# Nanobody design against a Sphingomonas Sel1 repeat protein

The target is a Sel1 repeat protein from an unclassified Sphingomonas.

Target sequence, possibly a single domain: MGIGLEGARFLQESRAEEAQRDTGAAWFELGICYSSGTGGTVIDLVEAHKWFNLAAMSGLEDAQHWRAEIACDMTPRQIADAQKAARAFLRTEVHAH

Starting nanobody, numbered sequentially along the chain: QVQLVESGGGLVQAGGSLRLSCAASGSFLSIGFAGWYRQAPGKQREVVATSFPDEPPDYADSVKGRFTISRDNDKNTVDLQMNNLKPEDTADYYCRALVRLSDGKAYLYWGQGTQVTVSS

Here is the predicted structure of the unmutated complex.
Amino acid sequence: MGIGLEGARFLQESRAEEAQRDTGAAWFELGICYSSGTGGTVIDLVEAHKWFNLAAMSGLEDAQHWRAEIACDMTPRQIADAQKAARAFLRTEVHAH
Amino acid sequence: QVQLVESGGGLVQAGGSLRLSCAASGSFLSIGFAGWYRQAPGKQREVVATSFPDEPPDYADSVKGRFTISRDNDKNTVDLQMNNLKPEDTADYYCRALVRLSDGKAYLYWGQGTQVTVSS
Repeated sequence: MGIGLEGARFLQESRAEEAQRDTGAAWFELGICYSSGTGGTVIDLVEAHKWFNLAAMSGLEDAQHWRAEIACDMTPRQIADAQKAARAFLRTEVHAH
Repeated sequence: QVQLVESGGGLVQAGGSLRLSCAASGSFLSIGFAGWYRQAPGKQREVVATSFPDEPPDYADSVKGRFTISRDNDKNTVDLQMNNLKPEDTADYYCRALVRLSDGKAYLYWGQGTQVTVSS
């Protein structure tokens, strides 16, 4: 599976469009994409863990499960980097009007 | 359907204080991440303060020690206490929050903004 429609839309959408969609699902699709390398991506477990962290924050239990599963193949440094990236994403990601 | 509504903005003299409040209107289960952002005329929107569940708040360097983000569990608001205000704090202030609705899905919202003007 490549970057799903919701994931791709999330990366490119305006503020108004963002408010109309299931953000947790979009983040989960991105996590799946990077954990499997589908849709023209390369497997990147740090990026996958970041997106699963964000999806889990939205309350998705599947994201918590997959985060734990991929963590088995990650170093503690990689996990820390992914957690930091998830927080930074929300802190610094703003949409221009 | 949920809207984030900011309040508490206005005109204040330098050195003064304001308290901004962000309320989620409508039916929702919880607010996870929340943050305050600001945009001065002609500038890009920038982060001011963020609140993640179970973590200490984080602040932009320019407001550290002067601004405090907090959650009011009684009112279900995310507040920004702004003390020792300076003219460079003049901006539109926006709240942003990850809101879990009664359908179990989560949505990332921006508020419509509240104007803060700090005169010298």

Every structure and binding outcome here comes from prediction, and none from measurement.

## Candidate 1: L98F/R100N

In the starting binder's CDR3, L98 rests against target W27, M57 and S58, and R100 against target G59. What does L98F/R100N do?

Prediction: Modelled binding is much weaker, and the starting design stays. No reliable pose emerges. The phenyl ring may crowd the space that leucine fills, but the two changes cannot be judged separately.

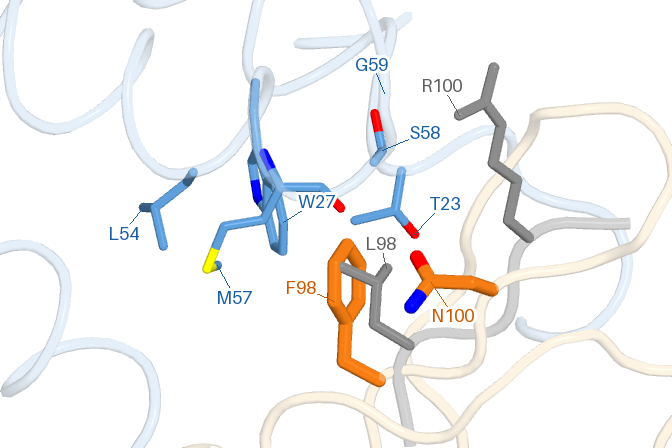
L98F/R100N near target W27, M57, S58 and G59, with old side chains gray, new ones orange and target residues blue. These views use one predicted model apiece and draw its polar contacts as dashes; some don't hold up in repeat predictions, and the text doesn't count them.

## Candidate 2: R100H

R100H alone replaces the long, charged side chain beside target G59 with a compact ring. Does that matter?

Prediction: The change is predicted to be neutral and is not kept. H100 only grazes target M57, and binder A106 shifts its backbone hydrogen bond from target T23 to S58. Arginine seems dispensable here.

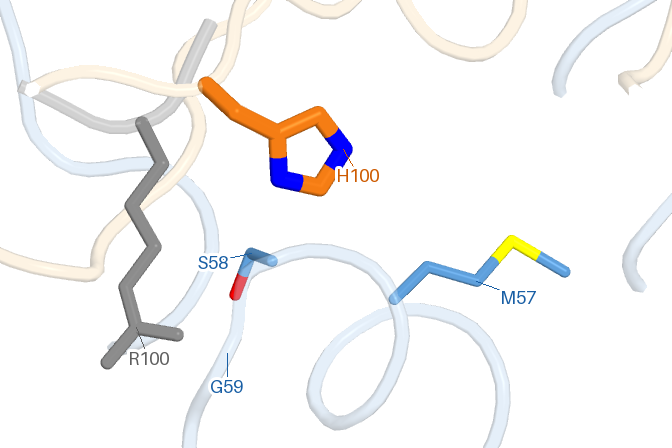
R100H with target M57, S58 and G59.

## Candidate 3: E55D

E55 in CDR2 forms a salt bridge with target R87. What happens when E55D shortens the acid?

Prediction: Computed binding is about the same, so E55 stays. D55 still pairs with R87, which suggests that either acid can span the gap.

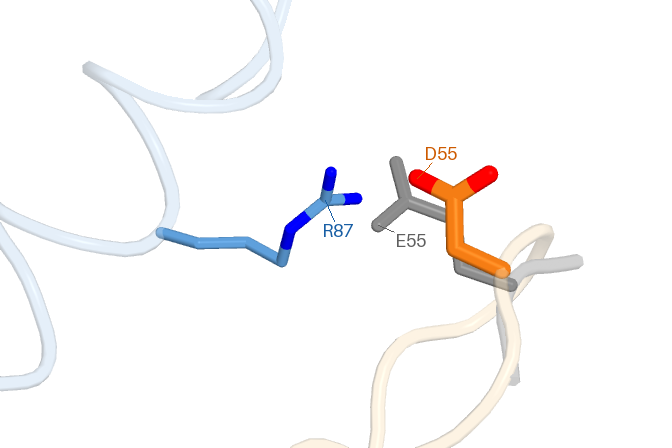
E55D with target R87, the old binder laid onto the new pose.

## Candidate 4: F52K/A106V

F52 in CDR2 lies against target M57, R87 and L90. A106 in CDR3 touches target S58 and shares a backbone hydrogen bond with target T23. How does F52K/A106V fare?

Prediction: It comes out far behind in the prediction, with no dependable placement on the target. Lysine probably suits neither the nonpolar patch nor the positive R87, though the branched valine may also interfere.

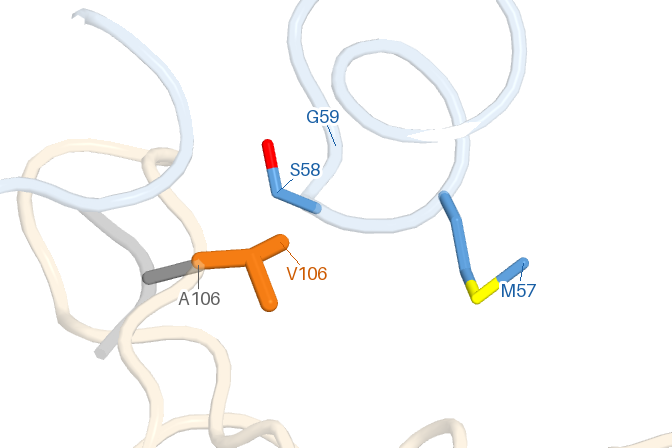
A106V with target M57, S58 and G59, the variant laid onto the earlier pose.

## Candidate 5: F52D

F52D puts a small acid in place of the ring that touches target M57, R87 and L90. How does the interaction respond?

Prediction: The modelled interaction gets weaker, and F52 stays. The pose is uncertain. Any attraction to R87 presumably fails to repay the loss of hydrophobic cover over M57 and L90.

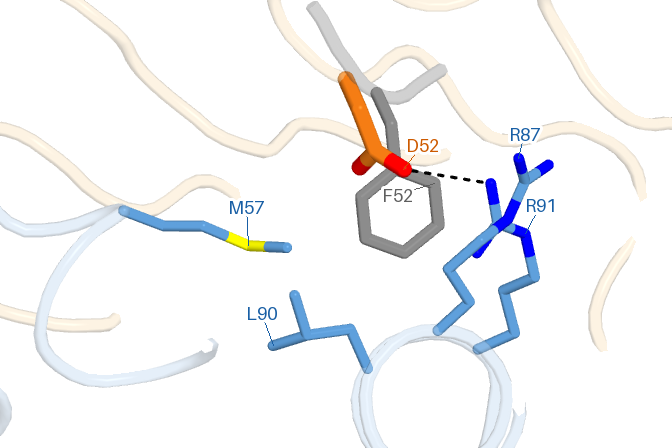
F52D with target M57, R87, L90 and R91.

## Candidate 6: F52Y/E55K

F52Y/E55K adds a hydroxyl to the ring on target M57, R87 and L90, and reverses the charge that pairs with R87. What follows?

Prediction: The pair is predicted to weaken binding greatly and is dropped. No trustworthy complex forms in the model. Repulsion between binder K55 and target R87 is plausible, but tyrosine's own effect is unknown.

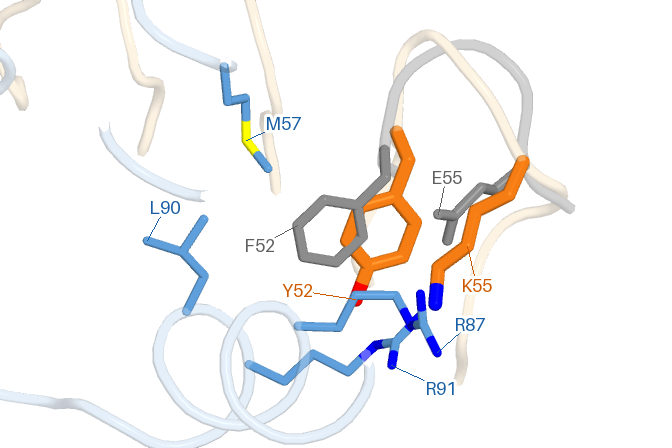
F52Y/E55K with target M57, R87, L90 and R91, the variant laid onto the earlier pose.

## Candidate 7: A106H

Binder A106 sits against target S58 while its backbone bonds to target T23. What is the effect of A106H?

Prediction: The change is predicted to be deleterious, so alanine stays. The binder cannot be placed with confidence. Where two backbones run this close, a larger side chain may disturb their fit.

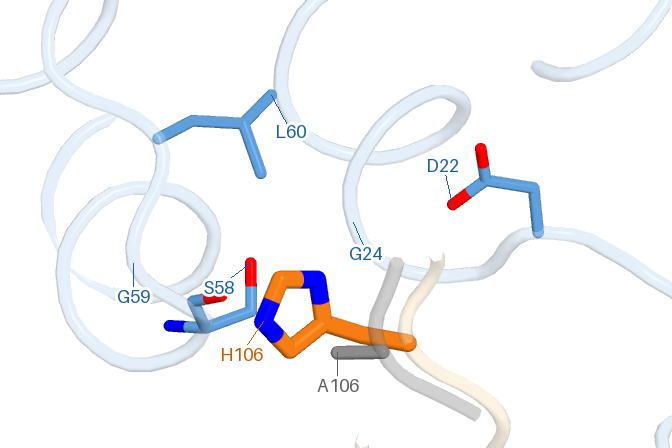
A106H with target D22, G24, S58, G59 and L60.

## Candidate 8: F33N

F33 in CDR1 leans on target L90. How does F33N, with its smaller, polar side chain, compare?

Prediction: Predicted binding is far weaker, and F33 stays. There is no clear pose to inspect, but asparagine probably cannot replace the ring's hydrophobic contact with leucine.

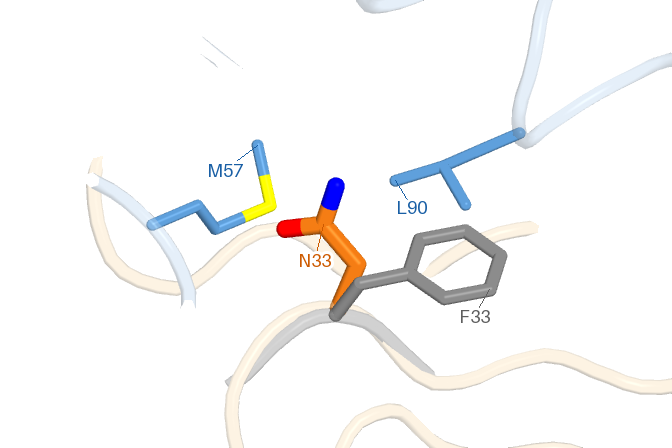
F33N with target M57 and L90, the variant laid onto the earlier pose.

## Candidate 9: T50G/Y107H

T50 in CDR2 touches and hydrogen-bonds to target R91, while Y107 in CDR3 lies along target R21 and D22. What does T50G/Y107H bring?

Prediction: The modelled interaction gets much weaker, leaving the start as the best design so far. The binding geometry is unresolved. Glycine removes the side chain that meets R91 and may loosen the strand, although histidine could contribute too.

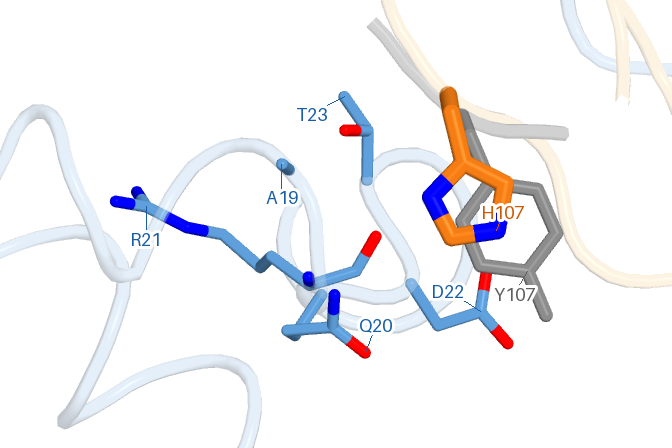
Y107H with target A19, Q20, R21, D22 and T23.

## Candidate 10: G32K/K105R

G32 in CDR1 has no lasting contact with the target, and K105 in CDR3 touches target D22. Where does G32K/K105R land?

Prediction: It comes out ahead in the prediction and becomes the best design so far. K32 reaches target M57, and R105 keeps the D22 contact. Binder L108 gains target L90, while binder Y109 leaves target A19. The added packing or arginine's broader charged group may help, but neither change is isolated.

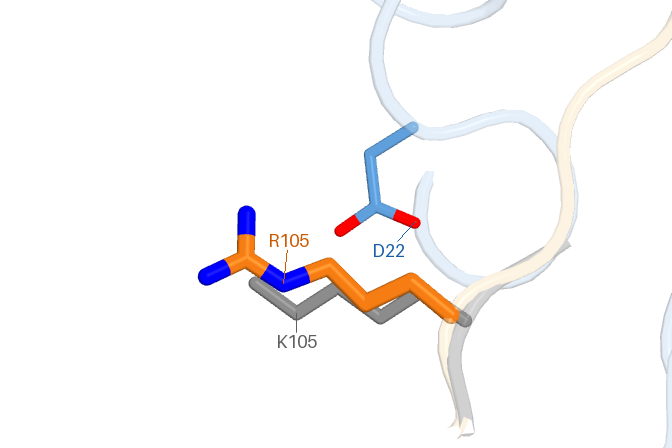
K105R with target D22.

## Candidate 11: Y107N

With G32K/K105R in place, binder Y107 still lies along target R21 and D22. What happens when Y107N trades the ring for a short amide?

Prediction: Predicted binding is much stronger, and the change is carried forward. N107 still touches target R21 and hydrogen-bonds to the backbones of R21 and T23 and to the T23 side chain. Binder R105 gains a bond to the R21 backbone, while binder L108 loses its backbone bond to T23. The amide probably satisfies polar groups that tyrosine only covered.

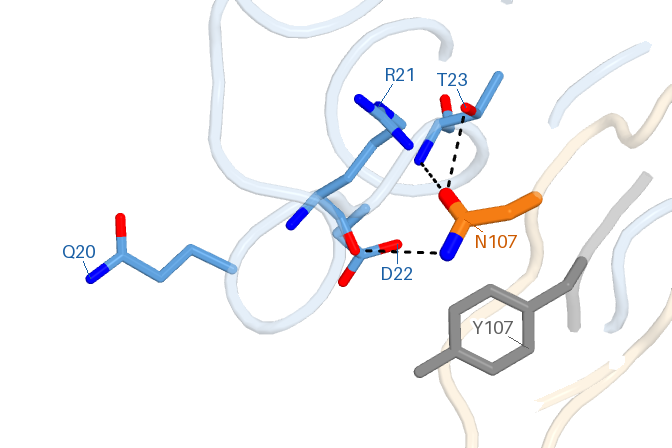
Y107N with target Q20, R21, D22 and T23.

## Candidate 12: R105H

Binder R105 now bonds to the backbone of target R21 and touches target D22. How does R105H compare with the best design so far?

Prediction: It is predicted to be strongly deleterious, so R105 stays. H105 touches and hydrogen-bonds to D22 but lacks the R21 bond, and binder N107 loses its bond to the target T23 side chain. Histidine may be too short and too weakly charged to sustain this network.

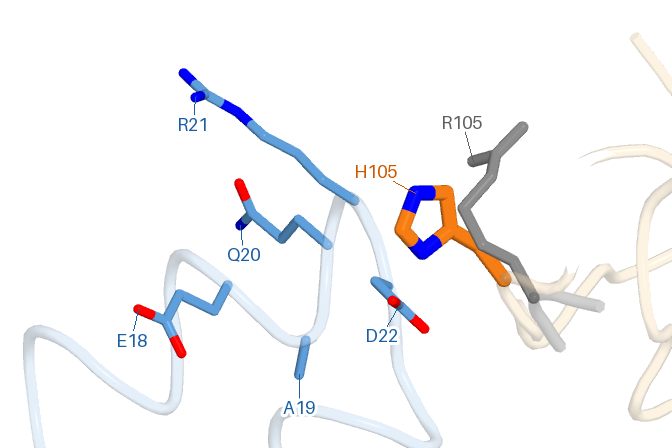
R105H with target E18, A19, Q20, R21 and D22.

## Candidate 13: R96K/L108I

In CDR3, R96 hydrogen-bonds to the backbone of target E93 and A96, and L108 contacts target W27 and L90. What does R96K/L108I do?

Prediction: The pair is predicted to strengthen binding and joins the best design so far. K96 bonds to the backbone of target L90 and E93, and I108 keeps only W27. In the framework, Y37 gains packing and a hydrogen bond with target R91, and W110 meets target A96. The binder may settle better against the end of this helix, though the credit cannot be divided.

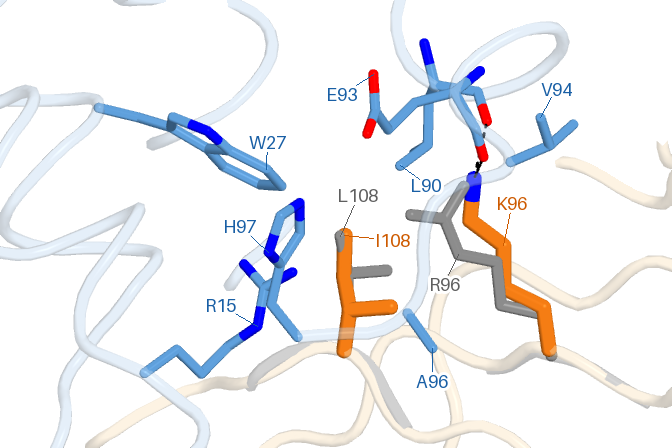
R96K/L108I with target W27, L90, E93, V94 and A96.

## Candidate 14: R105Y

Binder R105 still engages the backbone of target R21 and rests on target D22. What is the result of R105Y?

Prediction: The candidate falls far behind in the prediction and is dropped. Y105 touches D22 without bonding to R21, and binder P53 loses contact with target M57. As with histidine, the likely cost is arginine's flexible reach and positive charge.

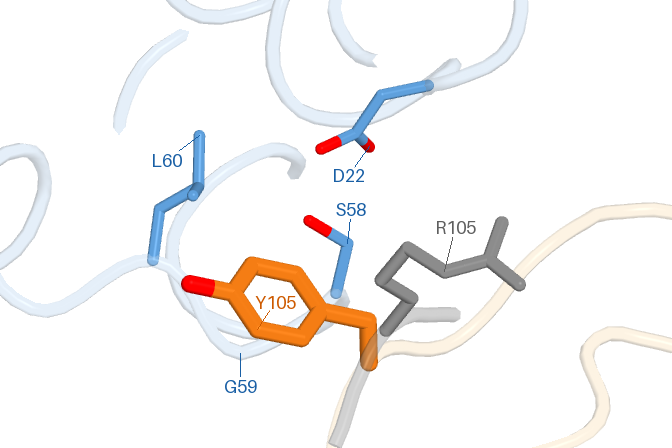
R105Y with target D22, S58, G59 and L60, the old binder laid onto the new pose.

## Candidate 15: D58E/V99I

D58 in CDR2 forms a salt bridge with target R91, while V99 in CDR3 makes no consistent target contact. Does D58E/V99I shift the balance?

Prediction: Modelled binding is essentially unchanged, and neither change is kept. E58 preserves the bridge and I99 finds no steady partner, so the extra carbons seem to add little.

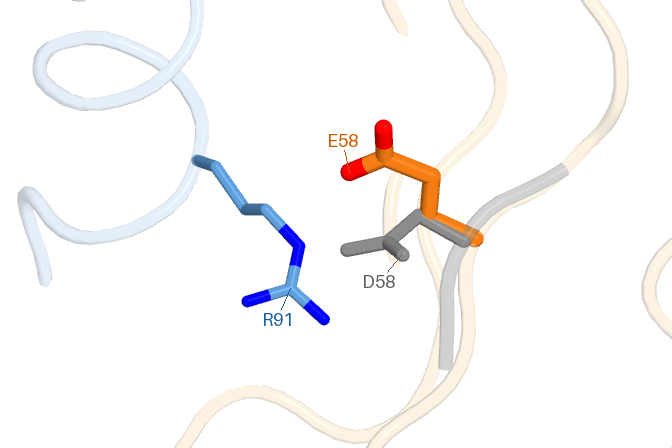
D58E with target R91.

## Candidate 16: E55Q/D58E

Binder E55 and D58 pair with target R87 and R91, respectively. What happens when E55Q/D58E neutralizes one acid and lengthens the other?

Prediction: The candidate comes out level in the prediction and is not adopted. Q55 rests against R87, while E58 forms salt bridges with both arginines. The longer acid may compensate for the missing charge.

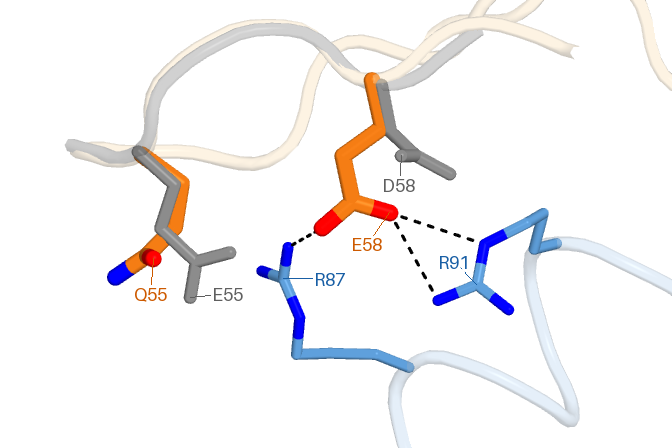
E55Q/D58E with target R87 and R91.

## Candidate 17: A106L

Binder A106 now touches target S58, and its backbone hydrogen-bonds to target D22, T23 and G24. How does the larger, hydrophobic side chain of A106L fare?

Prediction: Predicted binding is much weaker, and alanine stays. L106 contacts target G24, W27, M57 and S58 and keeps the T23 and G24 bonds, but not the D22 bond. Binder P53, L98 and R100 lose their packing on target M57, S58 and G59, respectively, while other contacts appear. These mixed shifts do not explain so large a drop, though crowding would also fit the valine and histidine results.

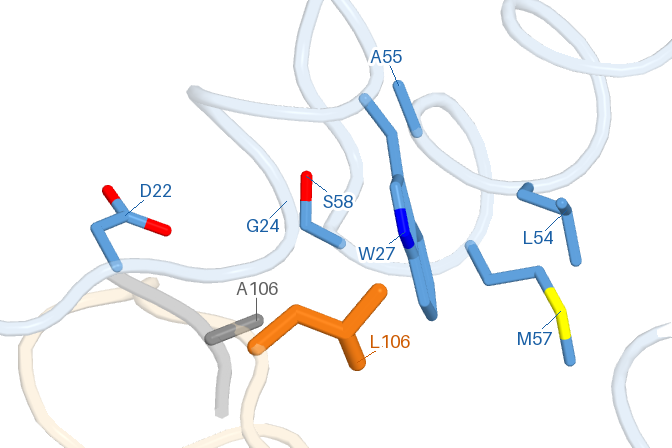
A106L with target D22, G24, W27, M57 and S58.

## The final design

The best design overall is candidate 13, which carries G32K/R96K/K105R/Y107N/L108I. Its predicted binding is far stronger than that of the start, and its interface is modelled with confidence.

Final sequence: QVQLVESGGGLVQAGGSLRLSCAASGSFLSIKFAGWYRQAPGKQREVVATSFPDEPPDYADSVKGRFTISRDNDKNTVDLQMNNLKPEDTADYYCKALVRLSDGRANIYWGQGTQVTVSS

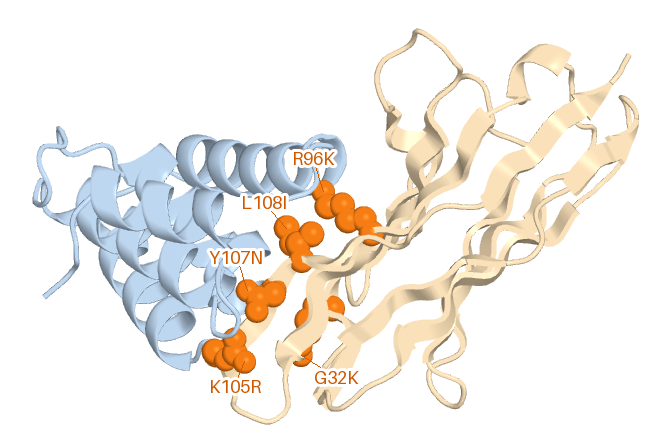
The final complex, with the target pale blue, the binder pale orange and side chains that differ from the start as orange spheres.

## What this target wants from a binder

The predictions favor hydrophobic cover over target W27, M57 and L90, supplied by aromatic F33 and F52 and aliphatic L98 and I108 on the binder. Along target R21 to G24, they favor a CDR3 rich in hydrogen bonds, with a long, positive R105, a small A106 and the short amide N107.

Target R87 and R91 pair with acids at binder positions 55 and 58. Either acid length is tolerated, as is a neutral Q55 alongside E58. Binder Y37 and K96 bond to the target backbone between L90 and E93, with binder T50 and W110 adding packing nearby.

The predictions argue against small polar replacements for binder F33 or F52, rings at 105 and bulk at 106. L98F, R100N, F52K, F52Y, E55K, T50G and Y107H also call for caution, although each appears only in a pair and cannot be blamed alone.